The target was the transferase hexapeptide (six repeat-containing protein) from Sphingomonadales.

Target sequence: MRQRLAEAVQRLRWYRFHLSGYDIHPSCELERGLNLDRYHPQGIHVGAHTILTSRVTILSHKLIPRRSLGRYDGEKVHTYIGEWCVIGIGAVVMGGVRIGDQCVIGSGAVVTKDVPSRSIVAGNPARIVRENIEMEGIRL

Starting antibody Fv, with its heavy chain (HC) and light chain (LC) each numbered sequentially: VH: EVQLVQSGAEVKKPGSSVKVSCKASGYTFDDELIHWVRQAPGQGLEWIGEIYPFIGLTKYNQKFKDRATLTVDKSTSTAYMELSSLRSEDTAVYYCARTDVSRPPRGLDVWGQGTLVTVSS VL: DIQMTQSPSSVSASVGDRVTITCKASQSIDDNLAWYQQKPGKSPKLLIYKAGNLESGVPSRFSDSGSGTDFTLTISSLQPEDFATYFCQQYSDNSLTFGGGTKVEIK

A model of the two together, with the target as the first chain:
């Protein structure tokens, strides 16, 4: 009963992101307070079995100042997170970044560059702290 | 083998309703989106809406929002599209189609055979 | 809604010809475009998805190009089984919109 309710809540949350245009695999675990780019939802791509923990931010645009025109423009870009990733609490993934499969993004990390598959990154800006990991029994 | 099999052709009078069925097989029905698309004779394709069978929630093309109803029966793996207040311009072939949500692109990868609905006085 | 303008509405061509079909979106859809083939009396068949990705089992003579607003489908060497109607379809805003179709006929 409790597991069925939790699954239903996750599927409802996923569908609401789907309606808004986000490209998220339905097997993903989506925690509360996610800040997914509202300017360009179609630019956010998240692979199967990835966990987006609380307050994660994922961007899919870049801000371009146009001082001579008195405005800011948004450049729409595409941001990718692969399968079997764990995106730590409060982490930020910048627009245009590609994160491979089986990656761990440390809590509070600010990912400004592509992350190869099977990597752990941490910090601001995020740096690779471990390579060639396997999402099997690893302590996160 | 993934298949979508639709109910047979229907002839309807203006002002009535039609309900088309779409029975799915070969995959987990609850997990994939079902879309409904129509094609008037000699014309292009027009999206009616989608339903997510797991939770029964829907999204409609604004043009059809007041007249179309999408439902599912999960126990029979069957999707339904009902269109009310039929007019002659609703004469079309109605298709159900699946989006495989496990793939990043949102293509309609499996289609039903189509159901001709003719609306005539 | 995002409008898709497809041209030409028809093409007369011979086996072996190179055929090019275009779609234009009323606003940027990035790469959120699919192409379908429909033979008379049949349901549409997915050819290409997410602009540039060939569906499994589709011959390599089919390709597309473009991003943003302007897209093309190319059949590099037309075969007898390719005489059909072709549709583009956008899904950038989760409201599926189709182009008007292009009928490829025997010259």
């Amino acid at each position: 009963m409790r597991q069925r309710l939790a699954e239903a809540v996750q599927r409802l949350r996923w569908y609401r992101f789907h309606l808004s245009g986000y490209d998220i695999h339905p097997s993903c675990e989506l925690e509360r307070g996610l800040n997914l780019d509202r300017y360009h939802p179609q630019g956010i791509h998240v692979g199967a079995h990835t966990i987006l923990t609380s307050r994660v931010t994922i961007l899919s645009h870049k801000l371009i100042p146009r001082r001579s025109l008195g405005r800011y423009d948004g450049e729409k870009v595409h941001t990718y997170i692969g399968e079997w990733c764990v995106i730590g609490i409060g982490a930020v993934v910048m627009g245009g970044v590609r994160i491979g499969d089986q990656c761990v993004i440390g809590s509070g990390a600010v990912v400004t560059k592509d992350v190869p598959s099977r990597s752990i990154v941490a910090g601001n800006p995020a740096r690779i702290v471990r390579e060639n990991i396997e999402m099997e029994g690893i302590r996160l | 083998e993934v298949q979508l099999v639709q109910s047979g052709a229907e002839v309807k009078k203006p002002g009535s309703s039609v309900k088309v069925s779409c029975k799915a097989s070969g995959y987990t029905f609850d997990d994939e989106l079902i879309h409904w698309v129509r094609q008037a004779p000699g014309q292009g394709l027009e999206w009616i809406g989608e339903i997510y069978p797991f939770i029964g929630l829907t999204k409609y093309n604004q043009k059809f929002k007041d007249r179309a109803t999408l439902t599912v029966d999960k126990s029979t793996s069957t999707a339904y599209m009902e269109l009310s207040s039929l007019r002659s311009e609703d004469t079309a072939v109605y298709y159900c189609a699946r989006t495989d949500v496990s793939r990043p692109p949102r293509g309609l990868d499996v289609w039903g055979q189509g159901t001709l609905v003719t609306v005539s006085s | 809604d995002i409008q898709m303008t497809q041209s030409p509405s028809s093409v007369s061509a011979s086996v072996g010809d190179r055929v090019t079909i275009t779609c234009k979106a009323s606003q940027s859809i990035d790469d959120n475009l699919a192409w379908y083939q429909q033979k008379p009396g049949k349901s549409p068949k997915l050819l290409i998805y997410k602009a540039g990705n060939l569906e499994s089992g589709v011959p390599s003579r089919f390709s597309d190009s473009g991003s943003g607003t302007d897209f093309t489908l190319t059949i590099s060497s037309l075969q007898p089984e390719d005489f059909a109607t072709y549709f583009c379809q956008q899904y950038s805003d989760n409201s599926l919109t189709f182009g008007g179709g292009t009928k490829v006929e025997i010259k």

All structures and outcomes here were computed rather than measured, and real binding may differ.

## Round 1: HC E50R

HC E50R was predicted to destabilize the complex relative to the start, which remained the working design. The glutamate, in CDR-H2, hydrogen bonded to Y15 and H18 on a target helix. With arginine, no reliable binding pose emerged. Arginine is longer, oppositely charged and a hydrogen bond donor, so it probably could not replace a carboxylate acceptor.

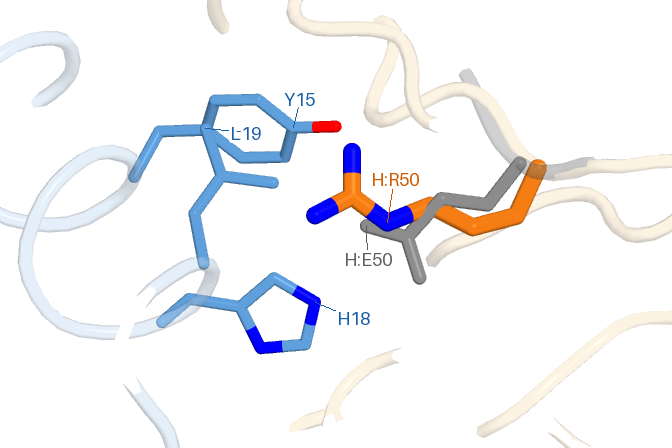
HC E50R laid onto the working design's pose, with the old side chain in gray, the new one in orange and target Y15, H18 and L19 in blue. The close-ups each come from a single predicted structure, whose polar contacts are dashed; some don't hold up in repeat predictions, and the text doesn't count them.

## Round 2: HC E50Y

Tyrosine at the same position, HC E50Y, was also predicted to destabilize the complex, and the antibody could not be placed with confidence. A tyrosine hydroxyl can form hydrogen bonds, but it sits at the end of a rigid ring and likely could not meet target Y15 and H18 as the glutamate had.

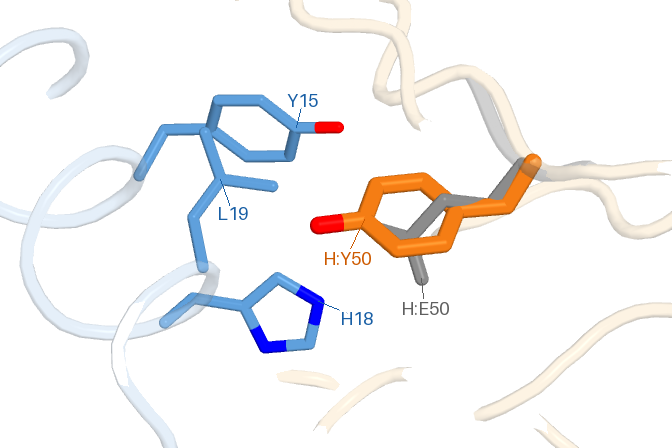
HC E50Y superimposed on the working design's pose, beside target Y15, H18 and L19.

## Round 3: HC Y52V

The prediction for HC Y52V was a less stable complex. This CDR-H2 tyrosine hydrogen bonded to target R11 and lay against R11, W14 and Y15. The variant's pose was uncertain, but valine has neither the hydroxyl nor the broad ring, which suggested that hydrophobic character alone was not enough here.

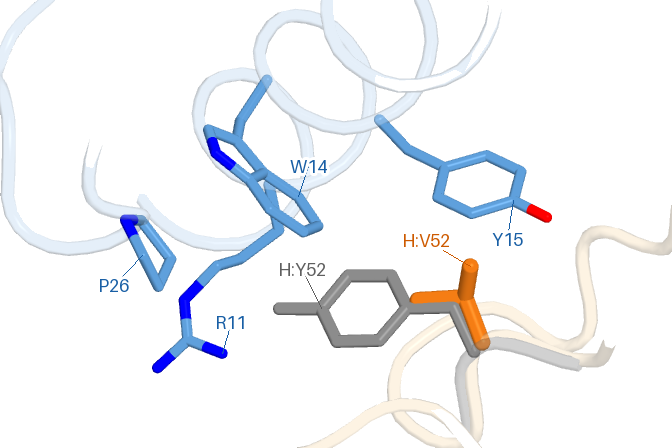
HC Y52V overlaid on the working design's pose, with target R11, W14, Y15 and P26.

## Round 4: HC Y52D

HC Y52D was likewise expected to destabilize the complex. Aspartate might in principle pair with target R11, but no dependable pose supported that idea. Like valine, it lacks the aromatic surface that had met target W14 and Y15, a plausible common cause for both results. The tyrosine stayed.

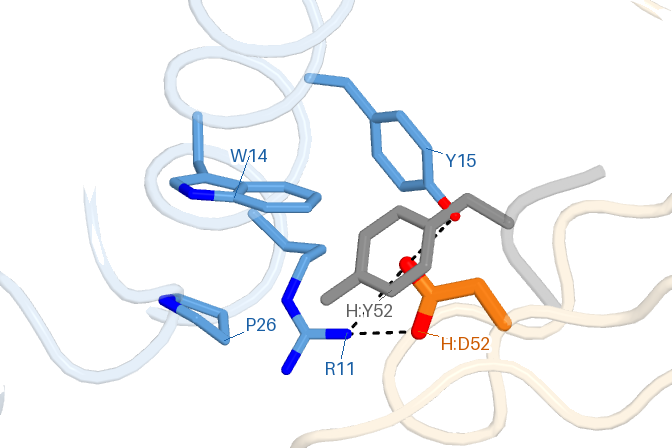
HC Y52D near target R11, W14, Y15 and P26.

## Round 5: LC D30K

A charge reversal in CDR-L1, LC D30K, destabilized the modelled complex. The aspartate had hydrogen bonded to H40 in a target loop, whereas the lysine variant had no well-defined placement. Lysine's charged amine cannot accept a hydrogen bond, and it may also have been unwelcome near target K76.

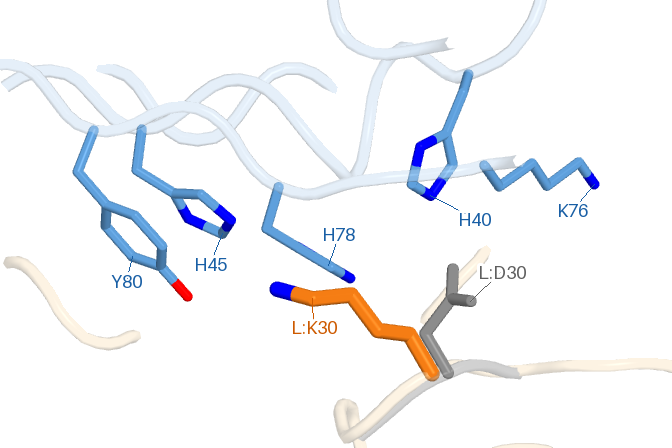
LC D30K laid onto the working design's pose, among target H40, H45, K76, H78 and Y80.

## Round 6: LC D30H

With LC D30H, predicted stability again fell, and the aspartate was retained. The pose was too uncertain to show whether anything replaced the bond to target H40. Histidine can donate or accept hydrogen bonds but carries no negative charge, so this result and the lysine result together pointed to a preference for an acidic side chain.

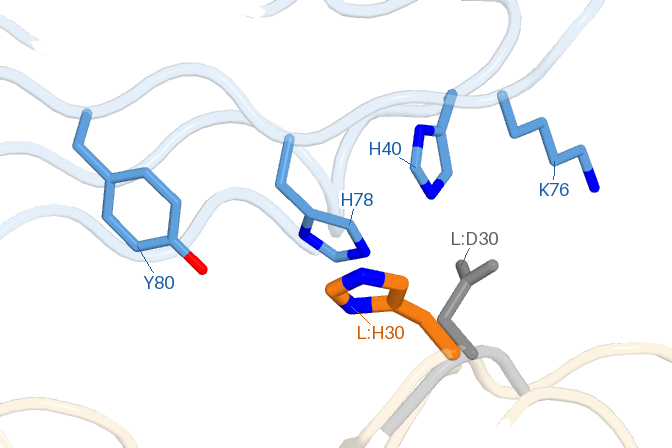
LC D30H superimposed on the working design's pose, with target H40, K76, H78 and Y80.

## Round 7: HC I55L

HC I55L, in CDR-H2, was predicted to stabilize the complex and entered the working design. Isoleucine had touched target R11, L12 and Y15, while leucine kept only R11 and L12. Elsewhere, LC N94 gave up its packing against target H18 and its hydrogen bond to that residue's backbone, and met target L19 instead.

These contacts did not readily explain the gain. Leucine branches farther from the backbone than isoleucine and may simply have fitted the helix surface more comfortably.

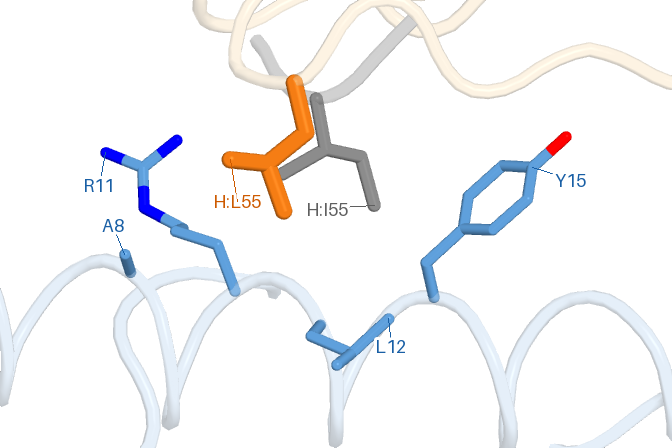
HC I55L beside target A8, R11, L12 and Y15.

## Round 8: HC L55K

HC L55K was predicted to destabilize the complex severely, so the leucine was kept. It had rested against target R11 and L12, and no trustworthy pose was found with lysine. A positive charge was probably a poor match for a surface formed by an arginine and a hydrophobic leucine.

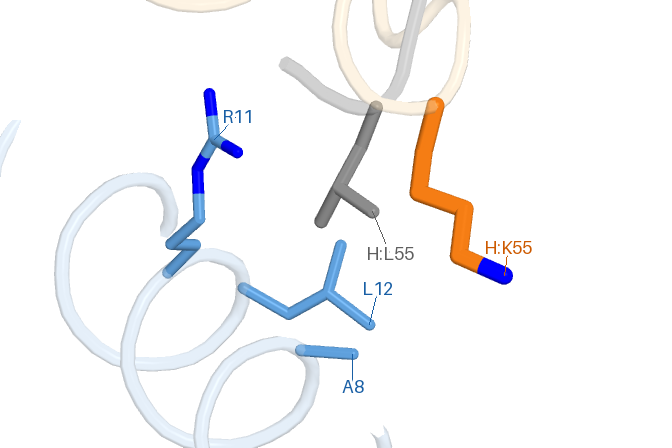
HC L55K with target A8, R11 and L12.

## Round 9: HC L57I

Exchanging isomers through HC L57I caused a large loss of predicted stability. The leucine, also in CDR-H2, lay against target Y15, while the isoleucine variant could not be positioned reliably. Size and hydrophobicity hardly changed, so shape was the likely cause: branching next to the backbone may have disturbed the loop or its approach to the tyrosine ring.

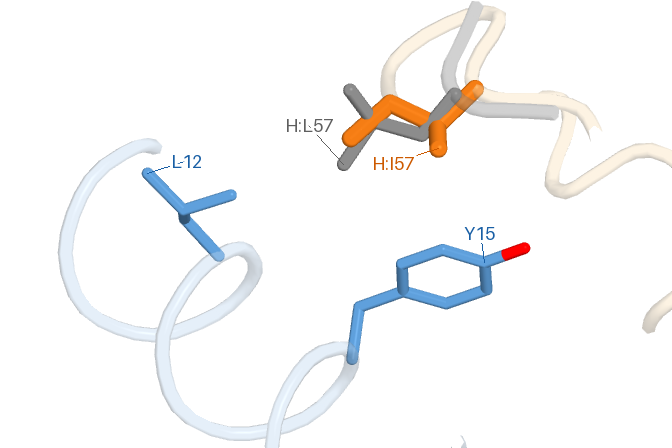
HC L57I next to target L12 and Y15.

## Round 10: HC L57W

HC L57W strongly destabilized the computed complex as well, leaving its geometry unresolved. Tryptophan can stack with tyrosine, but its indole may have been too large for the space that leucine occupied beside target Y15. Together with the isoleucine result, this suggested a position sensitive to exact shape.

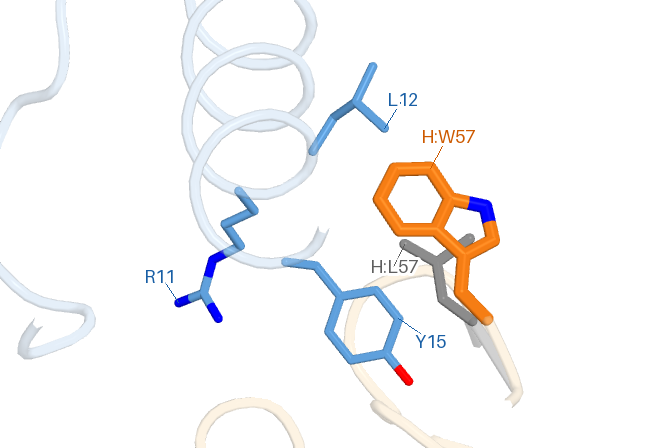
HC L57W near target R11, L12 and Y15.

## Round 11: HC E50W

A far less stable complex was predicted for HC E50W. In the working design, the glutamate still hydrogen bonded to target Y15 and H18, and the variant yielded no credible pose. Arginine, tyrosine and tryptophan all added bulk while removing the carboxylate, so crowding and lost hydrogen bonds could not be separated as causes.

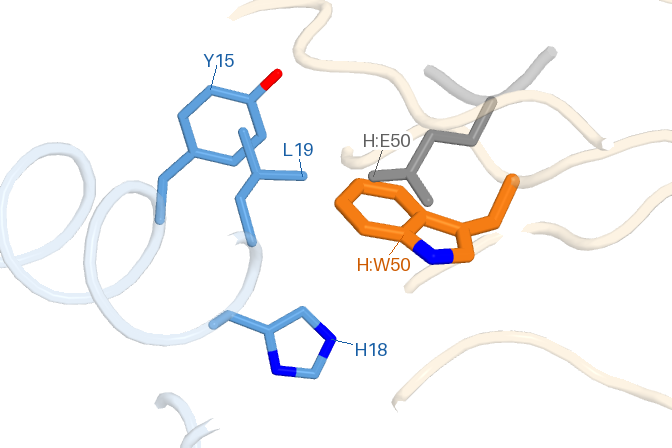
HC E50W alongside target Y15, H18 and L19.

## Round 12: LC S92Y

In CDR-L3, LC S92Y was predicted to stabilize the complex and was carried forward with HC I55L. Serine had used its backbone to hydrogen bond to target Q42, whereas tyrosine packed against that residue. LC N94 also regained its bond to the backbone of target H18 and lost contact with target L19. The ring plausibly helped by covering surface that serine was too small to reach.

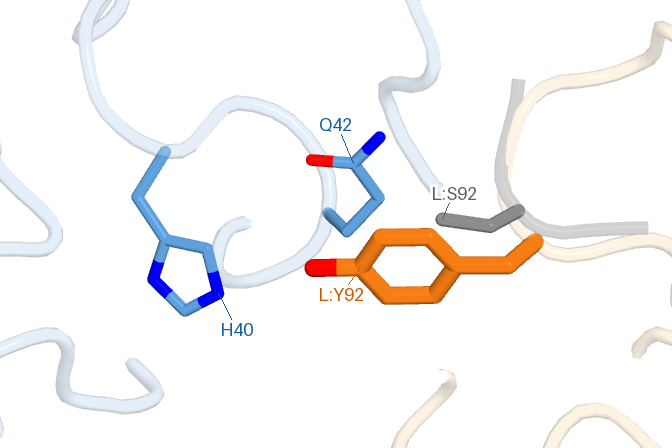
LC S92Y beside target H40 and Q42.

## Round 13: HC F54W

HC F54W left the predicted stability of the complex essentially unchanged, and the working design kept phenylalanine. Either ring at this CDR-H2 position lay against target E7, A8 and R11. The site apparently had room for a larger aromatic group, but the extra surface found no new partner.

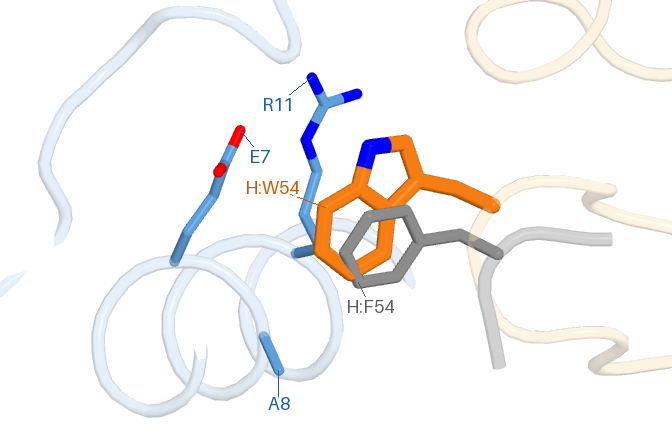
HC F54W with target E7, A8 and R11.

## Round 14: HC L33Y

The CDR-H1 substitution HC L33Y was expected to destabilize the complex greatly and was not kept. Leucine sat against target Y15 and H18, the same residues that HC E50 engaged. With tyrosine, the binding arrangement became uncertain. Its longer, rigid side chain may have crowded the helix and disrupted the neighbouring hydrogen bonds.

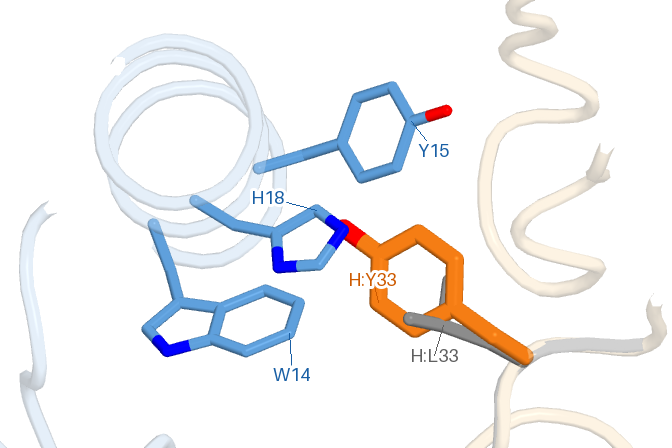
HC L33Y overlaid on the working design's pose, near target W14, Y15 and H18.

## Round 15: LC D30E

LC D30E stabilized the modelled complex and joined the working design. By this stage, the aspartate was hydrogen bonding to target H78 rather than H40. Glutamate bonded to both histidines and also packed against H40. Meanwhile, the backbone of LC Y92 gained a hydrogen bond to target Q42, and HC F54 lost contact with target A8.

Unlike lysine and histidine, glutamate preserved the negative charge, and its extra methylene probably gave it the reach to bridge the target's histidines.

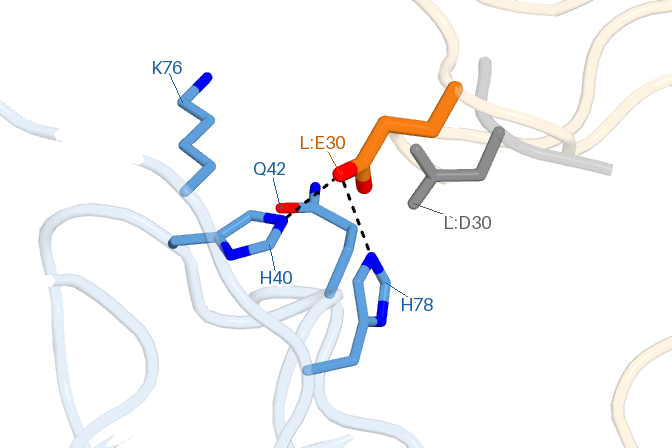
LC D30E among target H40, Q42, K76 and H78.

## Round 16: LC Y92R

LC Y92R was predicted to destabilize the complex, so tyrosine remained. The tyrosine had packed against target Q42 and hydrogen bonded to it through both backbone and side chain. Arginine kept only the packing. Farther away, HC L33 lost contact with target Y15, while LC N94 gained packing against target H18. A flexible, charged side chain may have held CDR-L3 against the target less well than the ring did.

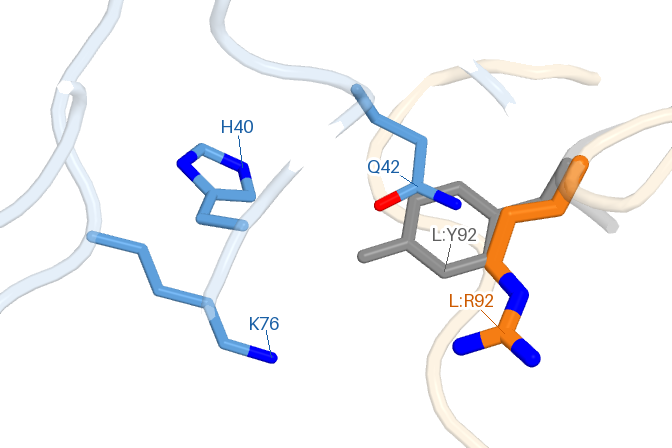
LC Y92R near target H40, Q42 and K76.

## Round 17: LC N94V

A more stable complex was predicted for LC N94V, and this CDR-L3 substitution was adopted. Asparagine had hydrogen bonded to the backbone of target H18, whereas valine nestled against H18 and L19. New packing also appeared between HC E50 and target H18, and between HC L57 and target L12.

The asparagine's bond had come and gone in earlier rounds and may have contributed little. A compact hydrophobic group seemed better suited to the surface around target L19.

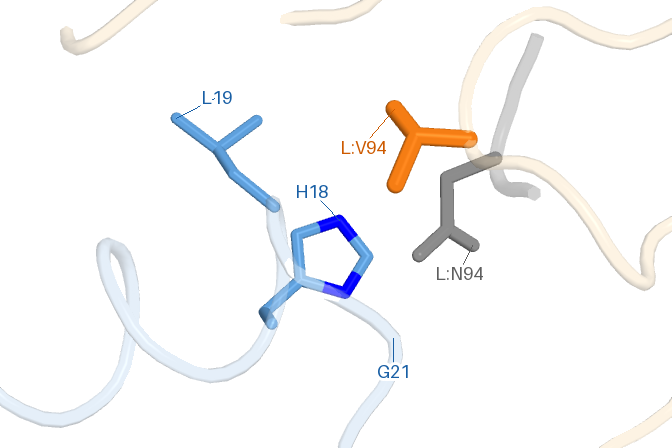
LC N94V beside target H18, L19 and G21.

## The resulting design

The best design overall combined HC I55L with LC D30E + S92Y + N94V. Its complex was predicted to be far more stable than that of the start, and its interface was modelled with confidence.

Final sequence: VH: EVQLVQSGAEVKKPGSSVKVSCKASGYTFDDELIHWVRQAPGQGLEWIGEIYPFLGLTKYNQKFKDRATLTVDKSTSTAYMELSSLRSEDTAVYYCARTDVSRPPRGLDVWGQGTLVTVSS VL: DIQMTQSPSSVSASVGDRVTITCKASQSIEDNLAWYQQKPGKSPKLLIYKAGNLESGVPSRFSDSGSGTDFTLTISSLQPEDFATYFCQQYYDVSLTFGGGTKVEIK

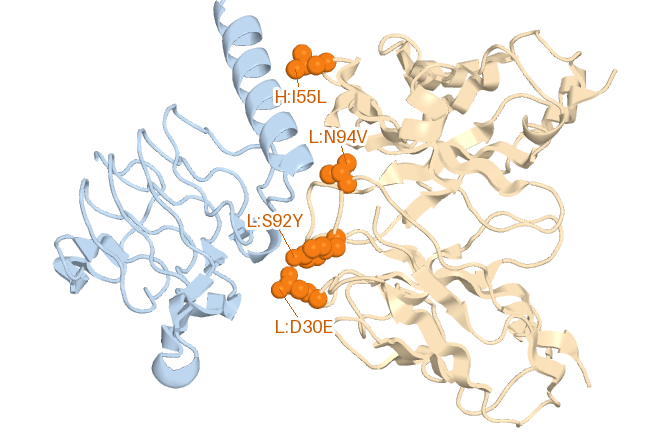
The whole final complex, with the target in pale blue, the binder in pale orange and the side chains that differ from the start as orange spheres.

## What the predictions favored

The heavy chain carried the contact with the target's helical surface from E7 to L19. The predictions favored glutamate at HC 50 for hydrogen bonding to target Y15 and H18, and tyrosine at HC 52 against target R11, W14 and Y15. Leucine was preferred at HC 33, 55 and 57, while HC 54 accepted either phenylalanine or tryptophan.

Other heavy-chain contacts were never varied, so their preferences remained unknown. HC D31 formed a salt bridge with target R11, and HC K59 touched target L19. In CDR-H3, HC V101 met target W14 and P26, HC S102 met target H25, and HC P105 met target D23.

On the light chain, the predictions favored an acid at LC 30 long enough to reach both target H40 and H78, a tyrosine at LC 92 against target Q42, and a small hydrophobic side chain at LC 94 against target H18 and L19.

They argued against positive charge at HC 50, HC 55, LC 30 and LC 92, histidine at LC 30, large rings at HC 33, 50 and 57, and small replacements for HC Y52. Even isoleucine was less favorable than leucine at HC 55 and 57, suggesting that the shape of a hydrophobic side chain mattered along this helix even when its size stayed the same.